# Designing a Minibinder Against NinB: A Residue-by-Residue Walk-Through

The target is NinB, a recombination protein of bacteriophage lambda; the sequence shown may be only one domain of it.

Target sequence: MQKAVFPIQSHADITKAINYMHTHYNQAINEGKPLVVRINQTPDERSAAQNRLYWKWIGEIRRKIGQDEDSLHYEFKKKFLIYIYRRDDQQFGEMCHAIAKVKQTEPDEYKAIGEQVIRLCSTTKATVKQMTEYLNYVHDFAVTQLHVHLTVPDDLKWCYQE

The binder is a 77-residue minibinder.

Starting binder sequence: FIKAFKKLENGNFNVDKFIKLLEILAKEDVDKDFKKFLKHLIKLLKKIPDTDEGIEIGKAIQPVLIEYQEDYYEKNQ

The two are predicted to dock like this:
């Protein structure tokens, strides 16, 4: 019996998980390997799957338009991730606001420190909800602006659901 | 270093002392990207140390640096 994962975002998701256990628990007992239920917050499994999907998409975009993967990652964080974090993290937002005040008077230093702020932004620190939103922005940009089709493998669709 | 940052928080914020703390931190065995961030931050603050902008940046960045250092230390324990 293969590993099953049920992300819980609603009561209906709880029901799906219970129905799976009802359907399969007897077979697992008969095989001598009873079901084990692990309940975690997502950063270990769903977050990892979302990061794998993200880097799969970065690779697909690189193969289509030829831009280096690290450069694509940087640009997507600059366009999308930074604003998600500014919205959701008050201390990060206040830092970005303070740095922005020197844009006119110290433009070279503003650019340099801004690039490092973006590079320090990590997708691995995003919540599942934040990463889902980020993936949607990247997907929409790739389709509408870059004209790149991004694939969602069936075994990863569960981590990307709306 | 957390105690030193908290001292700056409790008194009049001194950009020159903050810069010295950043220079010490930048010499530590820290993440490469974080070290680059610190070097650029130090360079910026040295140009505007006694301005309202320099003080605001130092105060706003201080809690972010504390959080980053705590996360880094946890991962390398």
């Amino acid at each position: 019996m293969q590993k099953a994962v049920f992300p819980i975002q609603s009561h209906a998701d709880i029901t799906k998980a219970i129905n799976y256990m009802h359907t399969h628990y007897n077979q697992a007992i008969n095989e001598g390997k009873p079901l084990v239920v692990r309940i975690n917050q997502t950063p270990d499994e769903r977050s990892a799957a979302q990061n794998r999907l993200y880097w799969k998409w970065i690779g697909e975009i690189r193969r289509k338009i030829g831009q280096d993967e690290d450069s694509l990652h940087y640009e997507f964080k600059k366009k999308f991730l930074i604003y998600i974090y500014r919205r959701d993290d008050q201390q990060f937002g206040e830092m970005c606001h303070a740095i922005a005040k020197v844009k006119q008077t110290e433009p070279d230093e503003y650019k340099a420190i801004g690039e490092q702020v973006i590079r320090l932004c990590s997708t691995t620190k995003a919540t599942v909800k934040q990463m889902t939103e980020y993936l949607n922005y990247v997907h929409d940009f790739a389709v509408t602006q870059l004209h790149v089709h991004l694939t969602v493998p069936d075994d990863l669709k569960w981590c990307y659901q709306e | 270093f957390i105690k030193a940052f908290k001292k700056l928080e409790n008194g009049n914020f001194n950009v020159d002392k903050f810069i010295k703390l950043l220079e010490i931190l930048a010499k530590e065995d820290v993440d490469k990207d974080f070290k680059k961030f610190l070097k650029h931050l130090i360079k910026l603050l040295k140009k505007i140390p006694d301005t309202d902008e320099g003080i605001e940046i130092g105060k706003a960045i201080q809690p972010v640096l504390i959080e980053y250092q705590e996360d880094y230390y946890e991962k390398n324990q």

The site lies mostly on target helices between Gln91 and Lys125, with Arg38 and Glu106 contributed by loops. It mixes two kinds of surface. Met95, Ile99, Val102, Ile113, Val117 and Leu120 offer greasy patches, while Lys101, Glu106, Glu109 and Lys125 supply charge. The starting binder met this surface with its helices 3 and 4. Phe34, Phe37, Leu41 and Leu44 on helix 3 covered nonpolar target residues, and Lys43 and Lys47 faced the target's glutamates. On helix 4, Ile57, Ile61 and Val64 lay against the target's Ala98, Ile99 and Met95, while Glu56 paired with Lys101 and Asp71 with Lys125.

Mutations were tried in turn, each on the running best, meaning the strongest design up to that point. Every gain, loss or null result described here, like every structure, was estimated by computation and not measured. At each design, try to guess the outcome from the chemistry before reading on.

## Phe34→Arg and Pro63→Ala

Phe34, on binder helix 3, rested against the target's Leu120. Pro63, on binder helix 4, lay against the target's Gln91. The mutations put a long, charged side chain at the first position and a small methyl group at the second.

For the Phe34→Arg, Pro63→Ala variant, binding to the target probably deteriorated sharply, so the starting design remained the running best. The model gave no trustworthy placement of the binder, so the new contacts are unknown. A charged group facing the nonpolar Leu120 may have contributed, but the two mutations cannot be separated.

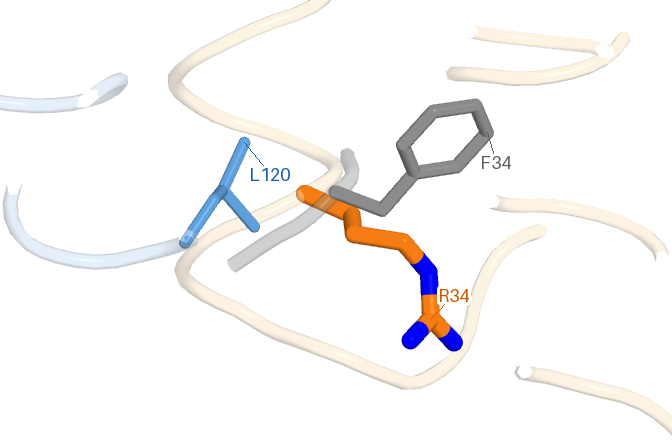
Close-up of Phe34→Arg near the target's Leu120, with the old side chain in gray, the new one in orange and target residues in blue. Throughout, dashed lines are the polar contacts of just the one model drawn; the description keeps to bonds found in a majority of the models.

## Phe34→Ser and Val64→Tyr

Phe34 again started against the target's Leu120. Val64, on binder helix 4, covered the target's Gln91 and Met95. Serine is small and polar; tyrosine is large and aromatic, with a hydroxyl.

With the running best as the baseline, this pair was predicted to lower affinity for the target by a wide margin, and it was dropped. Ser34 only grazed Leu120. Tyr64 kept both of Val64's contacts and added a side-chain hydrogen bond to the backbone of the target's Phe92, while the binder's Ile61 lost its contact with the target's Ile99. The shrunken contact at 34 is a plausible cause, though the pair leaves the blame unassigned.

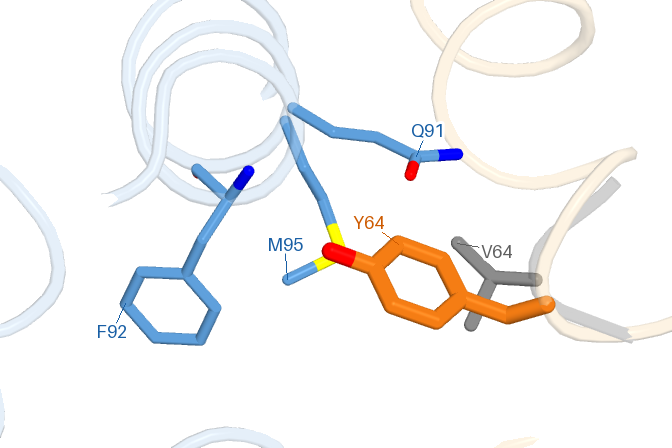
Close-up of Val64→Tyr near the target's Gln91, Phe92 and Met95, with the old binder laid onto the new pose.

## Ala60→Val and Pro63→His

Ala60, on binder helix 4, lightly touched the target's Gln91, Glu94, Met95 and Ala98. Pro63, a turn along, lay against Gln91. Both replacements were bulkier, and histidine also brought polarity.

Basically, the pair was predicted to push binding far downward, and the running best stood. No reliable pose emerged, so nothing can be said about new contacts. Extra bulk where Ala60 sat close to the target may have been hard to fit, but His63 could equally be responsible.

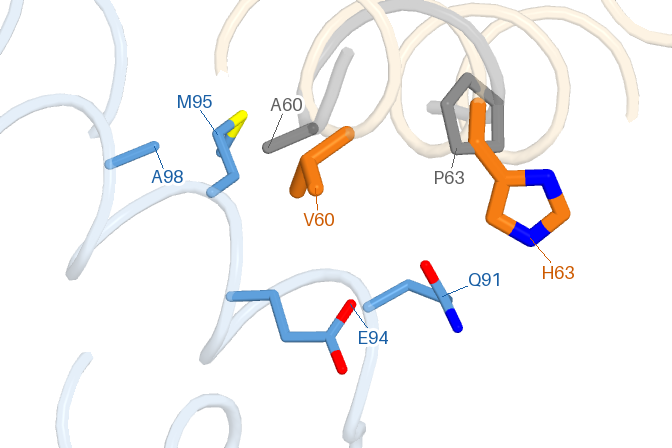
Close-up of Ala60→Val and Pro63→His near the target's Gln91, Glu94, Met95 and Ala98.

## Leu41→Ile

Leu41, on binder helix 3, packed against the target's Ile113. Isoleucine has the same size and greasiness but branches closer to the backbone.

For the Leu41→Ile variant, binding to the target probably improved, and it became the running best. Ile41 kept the contact with Ile113. Elsewhere, the binder's Asp33 came up against the target's Arg119, an approach of opposite charges, while Lys47 lost packing on Glu106 and Glu109, and Ile61 lost Ile99. These mixed changes do not clearly explain the gain; a better fit of the branched side chain is only a possibility.

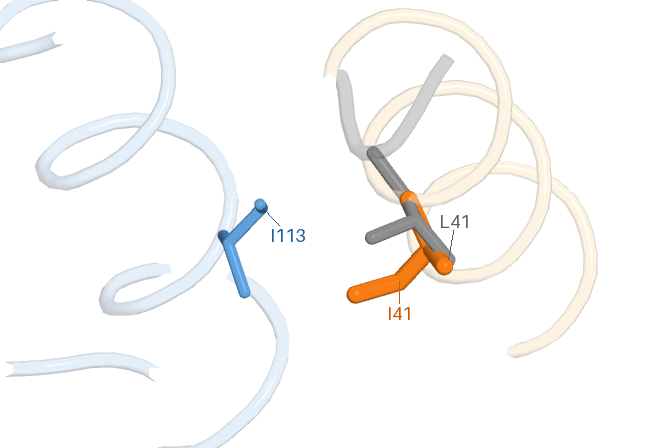
Close-up of Leu41→Ile beside the target's Ile113.

## Glu74→Gln

Glu74, near the end of binder helix 4, just brushed the target's Arg38. Glutamine keeps nearly the same shape but gives up the negative charge.

With the running best as the baseline, Glu74→Gln was predicted to keep affinity for the target about level, and it was not carried forward. Gln74 had no steady contact with the target. The original touch was so light that losing it, charge included, probably cost little.

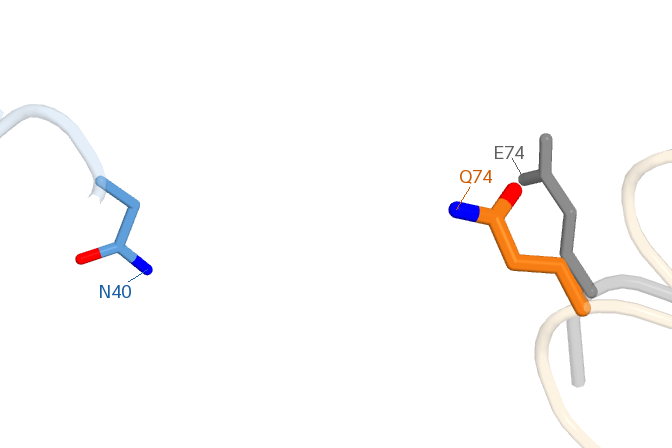
Close-up of Glu74→Gln, with the target's Asn40 drawn.

## Leu44→Ile and Lys75→Gln

Leu44, on binder helix 3, nestled among the target's Val102, Glu106, Glu109 and Ile113. Lys75, on binder helix 4, sat near the target's Lys125, which carries the same charge.

Basically, this pair was predicted to push binding downward, and it was set aside. Ile44 kept its other contacts but lost Val102, while Gln75 lightly touched the target's Arg38. Removing a like-charge approach might have been expected to help, so the lost nonpolar contact at 44 is the likelier cost, though the design did not test it alone.

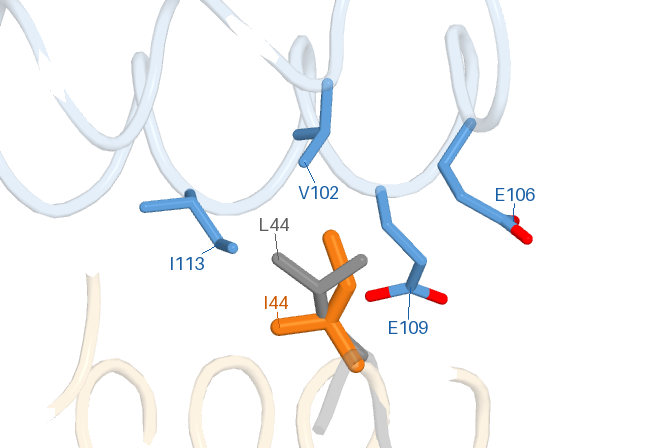
Close-up of Leu44→Ile near the target's Val102, Glu106, Glu109 and Ile113.

## Val64→Phe and Tyr68→Asn

Val64 touched the target's Gln91 and Met95. Tyr68, a turn further along binder helix 4, lay against the target's Leu120. The mutations moved aromatic bulk to 64 and removed it from 68.

For the Val64→Phe, Tyr68→Asn variant, binding to the target probably improved, and both mutations were carried forward in the new running best. Phe64 packed on Phe92, Met95 and Leu120, giving up Gln91. Asn68 only skimmed Leu120, which the binder's Asp33 now also touched. The larger nonpolar surface at 64 may account for the gain, but neither mutation was isolated.

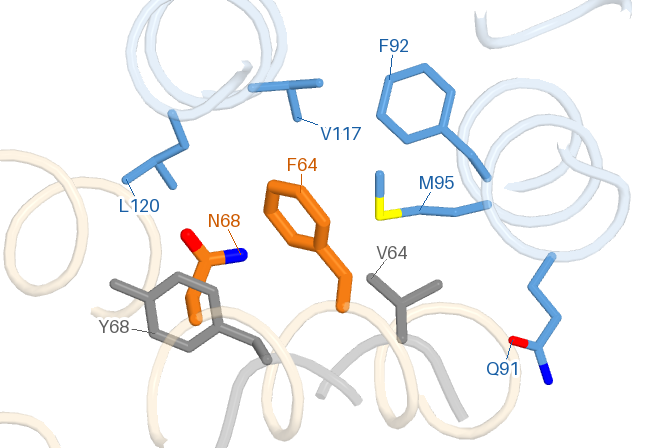
Close-up of Val64→Phe and Tyr68→Asn near the target's Gln91, Phe92, Met95, Val117 and Leu120.

## Ile61→Thr

Ile61, on binder helix 4, packed against the target's Met95. Threonine is also branched, but it is smaller and carries a hydroxyl.

With the running best as the baseline, Ile61→Thr was predicted to lower affinity for the target severely, and it was rejected. The binder's position could not be modelled with confidence, so no contact can be assigned to Thr61. Less greasy surface facing Met95 is one possible reason.

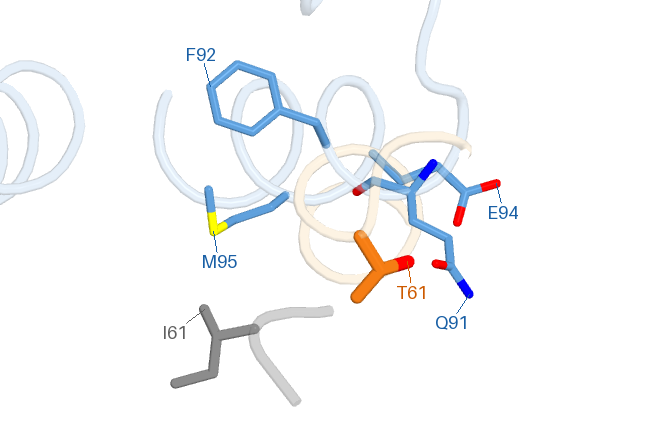
Close-up of Ile61→Thr near the target's Gln91, Phe92, Glu94 and Met95, with the variant laid onto the earlier design's pose.

## Pro49→Arg

Pro49 sat in a binder loop, without lasting contact with the target. Arginine introduced length and a positive charge.

Basically, Pro49→Arg was predicted to push binding nowhere, and the running best was kept. Arg49 found no steady partner on the target either, which fits the flat result.

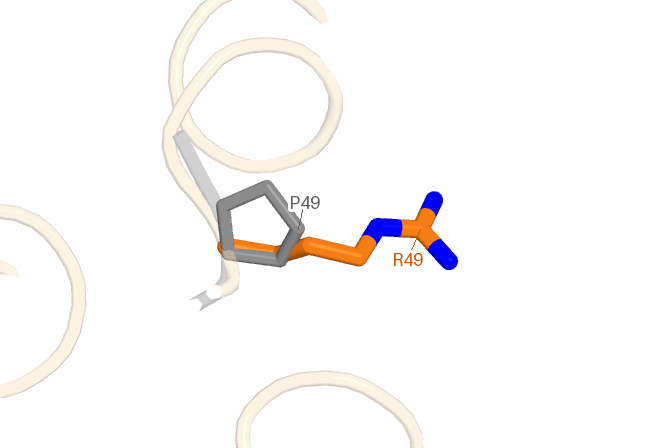
Close-up of Pro49→Arg, with the old binder laid onto the new pose and no target residue close enough to be drawn.

## Asp50→Gly and Ile55→Leu

Asp50 lay in the same binder loop and Ile55 on helix 4; neither held a steady contact with the target. One mutation removed a charged side chain, and the other swapped similar nonpolar ones.

For the Asp50→Gly, Ile55→Leu variant, binding to the target probably persisted unchanged, and the pair was not adopted. Neither new residue engaged the target steadily, so the contacts offered no reason for a shift.

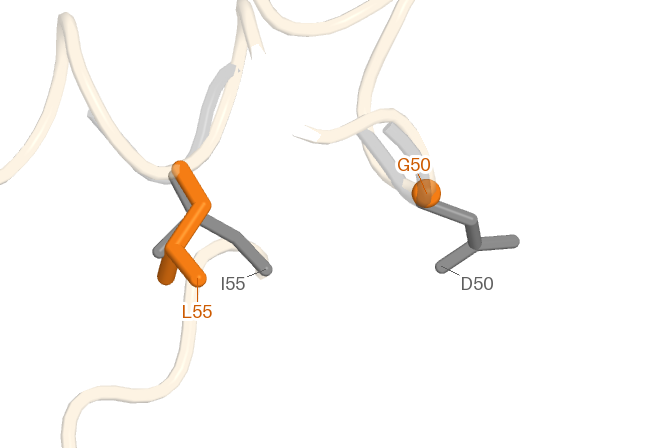
Close-up of Asp50→Gly and Ile55→Leu, with the old binder laid onto the new pose and no target residue close enough to be drawn.

## Asp31→Pro

Asp31, in the binder loop before helix 3, lightly touched the target's Leu120. Proline removed the charge and brought a rigid ring.

With the running best as the baseline, Asp31→Pro was predicted to keep affinity for the target about where it was, and the mutation was left out. Pro31 made no steady contact. Losing a faint touch between an acid and a nonpolar residue would plausibly matter little.

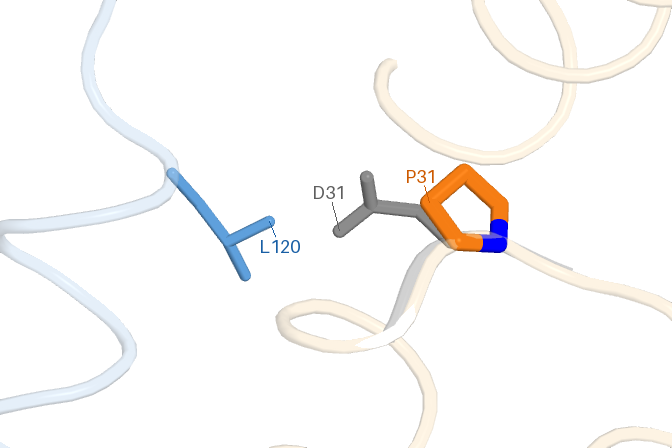
Close-up of Asp31→Pro near the target's Leu120.

## Lys3→Gln

Lys3, on binder helix 1, had no steady contact with the target. Glutamine removed its positive charge but stayed polar.

Basically, Lys3→Gln was predicted to push binding nowhere, so the running best was unchanged. Gln3 also stayed out of steady contact, consistent with a position that takes no direct part in the interface.

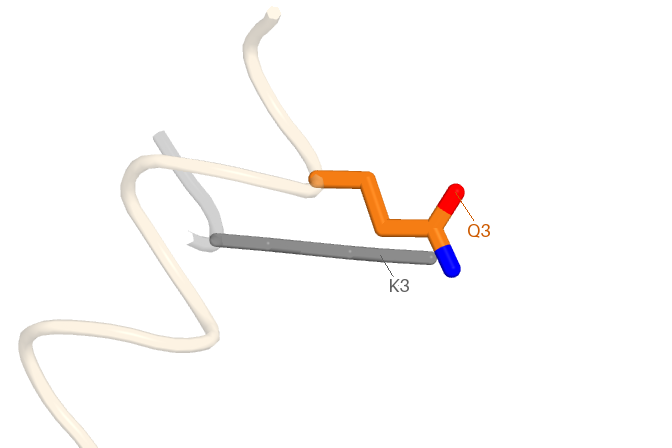
Close-up of Lys3→Gln, with no target residue close enough to be drawn.

## His40→Leu and Ile61→Thr

His40, on binder helix 3, packed on the target's Ala112. Ile61 packed on Met95, as before. Here the threonine already seen at 61 was paired with a greasier residue at 40.

For the His40→Leu, Ile61→Thr variant, binding to the target probably persisted about unchanged, and it did not replace the running best. Leu40 reached Ala112, Ile113 and Gln116, and Thr61 kept Met95. The binder's Asp33 also formed a hydrogen bond from its backbone to the target's Gln116. Leu40's added nonpolar contact may have offset the cost of Thr61, though His40→Leu was not tried alone.

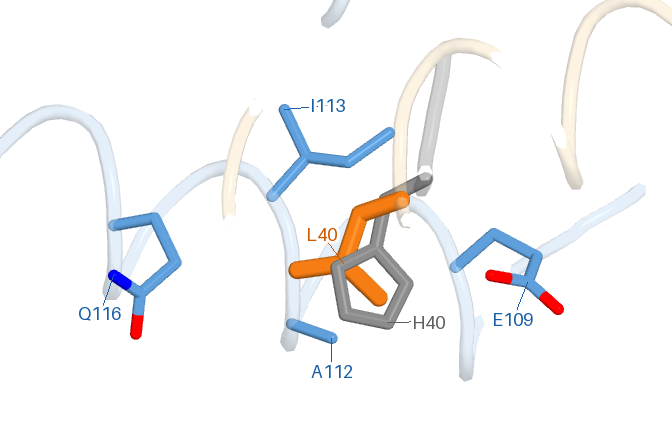
Close-up of His40→Leu near the target's Glu109, Ala112, Ile113 and Gln116.

## Ile57→Phe and Ile61→Tyr

Ile57, on binder helix 4, packed on the target's Ala98, Ile99 and Val102; Ile61 covered Met95. Both mutations introduced large aromatic rings.

With the running best as the baseline, this pair was predicted to lower affinity for the target drastically, and it was discarded. Phe57 touched Ile99 and Ile113 but no longer Ala98 or Val102. Tyr61 packed on Met95 and Ile113, and its side chain hydrogen-bonded to Met95's backbone. Meanwhile, the binder's Asp33, Pro63 and Phe64 lost contacts with Leu120, Gln91 and Phe92 respectively. The added bulk may have disturbed the surrounding packing; which ring mattered more is unknown.

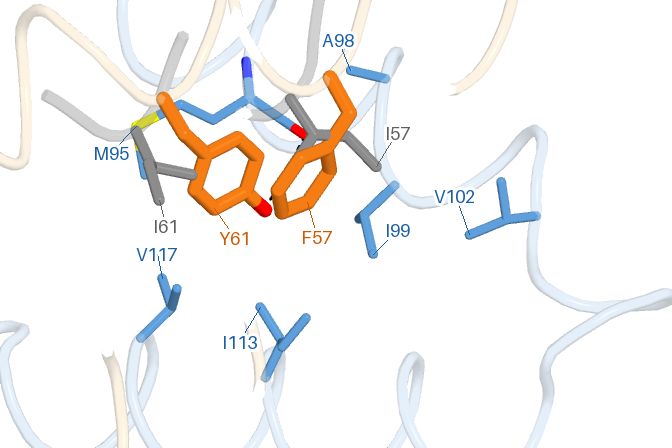
Close-up of Ile57→Phe and Ile61→Tyr near the target's Met95, Ala98, Ile99, Val102, Ile113 and Val117.

## Ile61→Val

Ile61 still packed on the target's Met95. Valine is slightly shorter but just as nonpolar, with the same branching near the backbone.

Basically, Ile61→Val was predicted to push binding nowhere, and isoleucine stayed. Val61 retained the contact with Met95, so preserving a compact, greasy side chain probably sufficed.

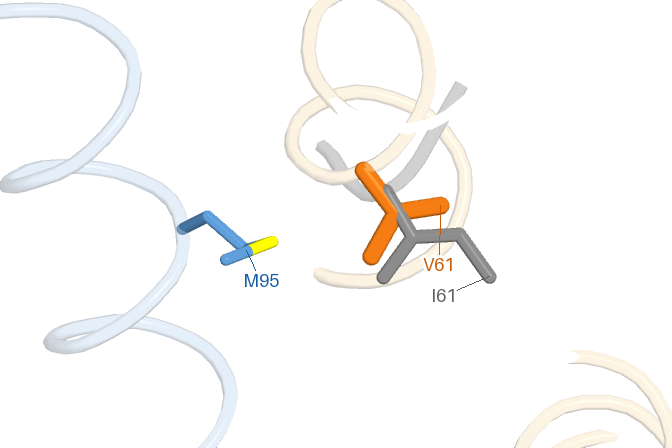
Close-up of Ile61→Val beside the target's Met95.

## Phe37→Leu

Phe37, on binder helix 3, packed on the target's Ile113, Gln116, Val117 and Leu120. Leucine is nonpolar too, but smaller and not aromatic.

For the Phe37→Leu variant, binding to the target probably persisted unchanged, and the running best kept its phenylalanine. Leu37 held all of these contacts except Val117, and the binder's Lys47 gained packing on Glu106. Leucine's remaining nonpolar contact may have been enough.

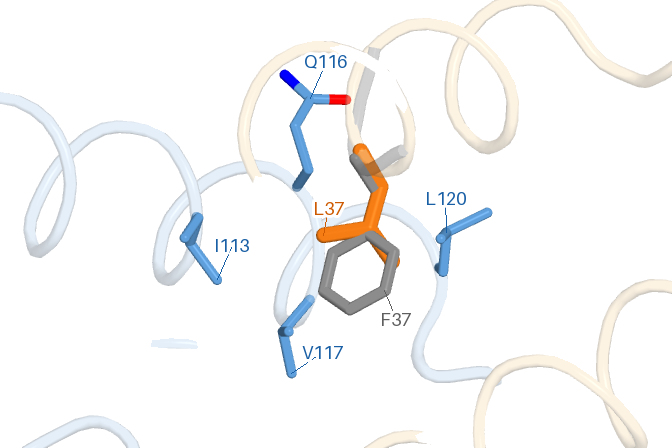
Close-up of Phe37→Leu near the target's Ile113, Gln116, Val117 and Leu120.

## Glu74→Asp

Glu74 grazed the target's Arg38. Aspartate keeps the negative charge on a shorter side chain.

With the running best as the baseline, Glu74→Asp was predicted to lower affinity for the target, and it was not kept. Asp74 did form a salt bridge with Arg38, and the binder's Tyr72 gained Leu120. However, Asp33 and Phe64 lost contact with Leu120, and Pro63 lost Gln91. The new charge pair may not have repaid those losses.

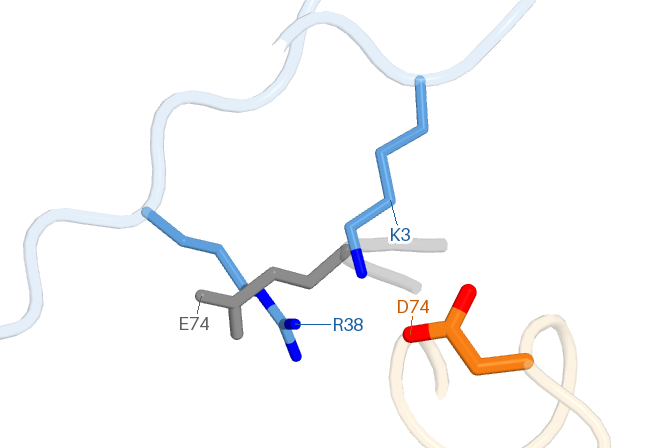
Close-up of Glu74→Asp near the target's Lys3 and Arg38, with the old binder laid onto the new pose.

## Gln69→Leu

Gln69, on binder helix 4, had no steady contact with the target. Leucine replaced its polar end with a nonpolar one.

Basically, Gln69→Leu was predicted to push binding nowhere, and it was passed over. Leu69 found no steady contact, so its extra greasiness had no evident target surface to act on.

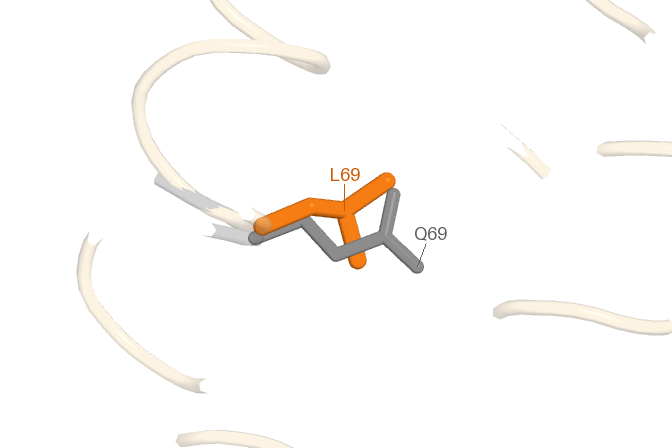
Close-up of Gln69→Leu, with no target residue close enough to be drawn.

## Glu53→Asp

Glu53, near the start of binder helix 4, packed on the target's Val102. Aspartate has the same charge but a shorter reach.

For the Glu53→Asp variant, binding to the target probably persisted unchanged, and the running best kept Glu53. Asp53 only skimmed Lys101 and Val102, suggesting that close packing here contributed little.

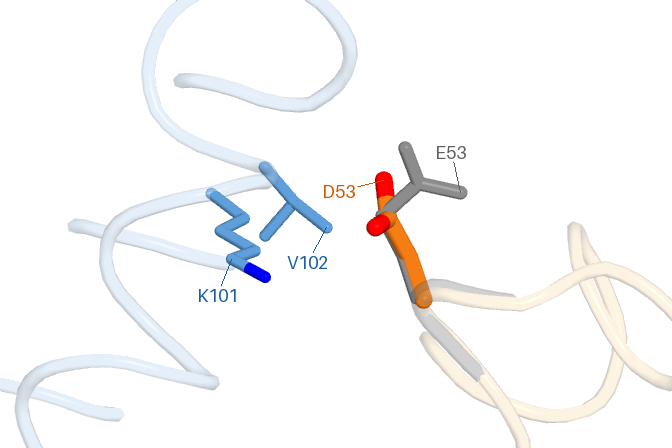
Close-up of Glu53→Asp near the target's Lys101 and Val102.

## The best design

The overall best was the design carrying Leu41→Ile, Val64→Phe and Tyr68→Asn. It was predicted to bind far better than the starting design, with a confidently modelled interface.

Final binder sequence: FIKAFKKLENGNFNVDKFIKLLEILAKEDVDKDFKKFLKHIIKLLKKIPDTDEGIEIGKAIQPFLIENQEDYYEKNQ

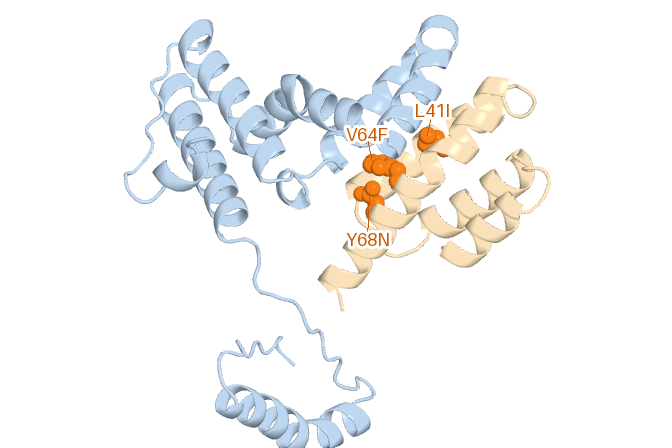
The whole final complex, with the target in pale blue, the binder in pale orange and the side chains that differ from the start as orange spheres.

## What this target wants from a binder

The predictions favor a nonpolar core on binder helices 3 and 4, fitted to the target's greasy patches. At 41, isoleucine was favored over leucine, a result from a single mutation. At 37, phenylalanine and leucine did about equally well, so the site seems to need a greasy side chain there, not necessarily an aromatic one. Leucine is the safer choice at 44, and phenylalanine at 34, where arginine and serine both appeared in much weaker designs. Those alternatives were all tested in pairs, so the evidence is suggestive only.

On helix 4, position 61 favors a compact nonpolar residue: isoleucine and valine were level. Threonine did badly alone but held level beside Leu40, so its cost depends on its surroundings. Tyrosine at 61 and phenylalanine at 57 failed together, a caution against crowding this stretch with rings. Phenylalanine at 64 looks promising, but it arrived with Asn68. Keeping Ala60 and Pro63 is prudent, although their replacements were never tested alone.

Around this core, the modelled charges complement the target: Lys43 and Lys47 face its glutamates, Glu56 faces Lys101, and Glu67 and Asp71 face Lys125. None of these five was mutated, so their value is inferred from charge alone. Nor is a new salt bridge enough by itself, as Asp74 showed. Finally, changes at 3, 49 and 69, which lacked steady contact with the target, were predicted to do little, as was the paired change at 50 and 55. The predictions favor spending effort where the binder meets the target, and checking each promising pair one mutation at a time.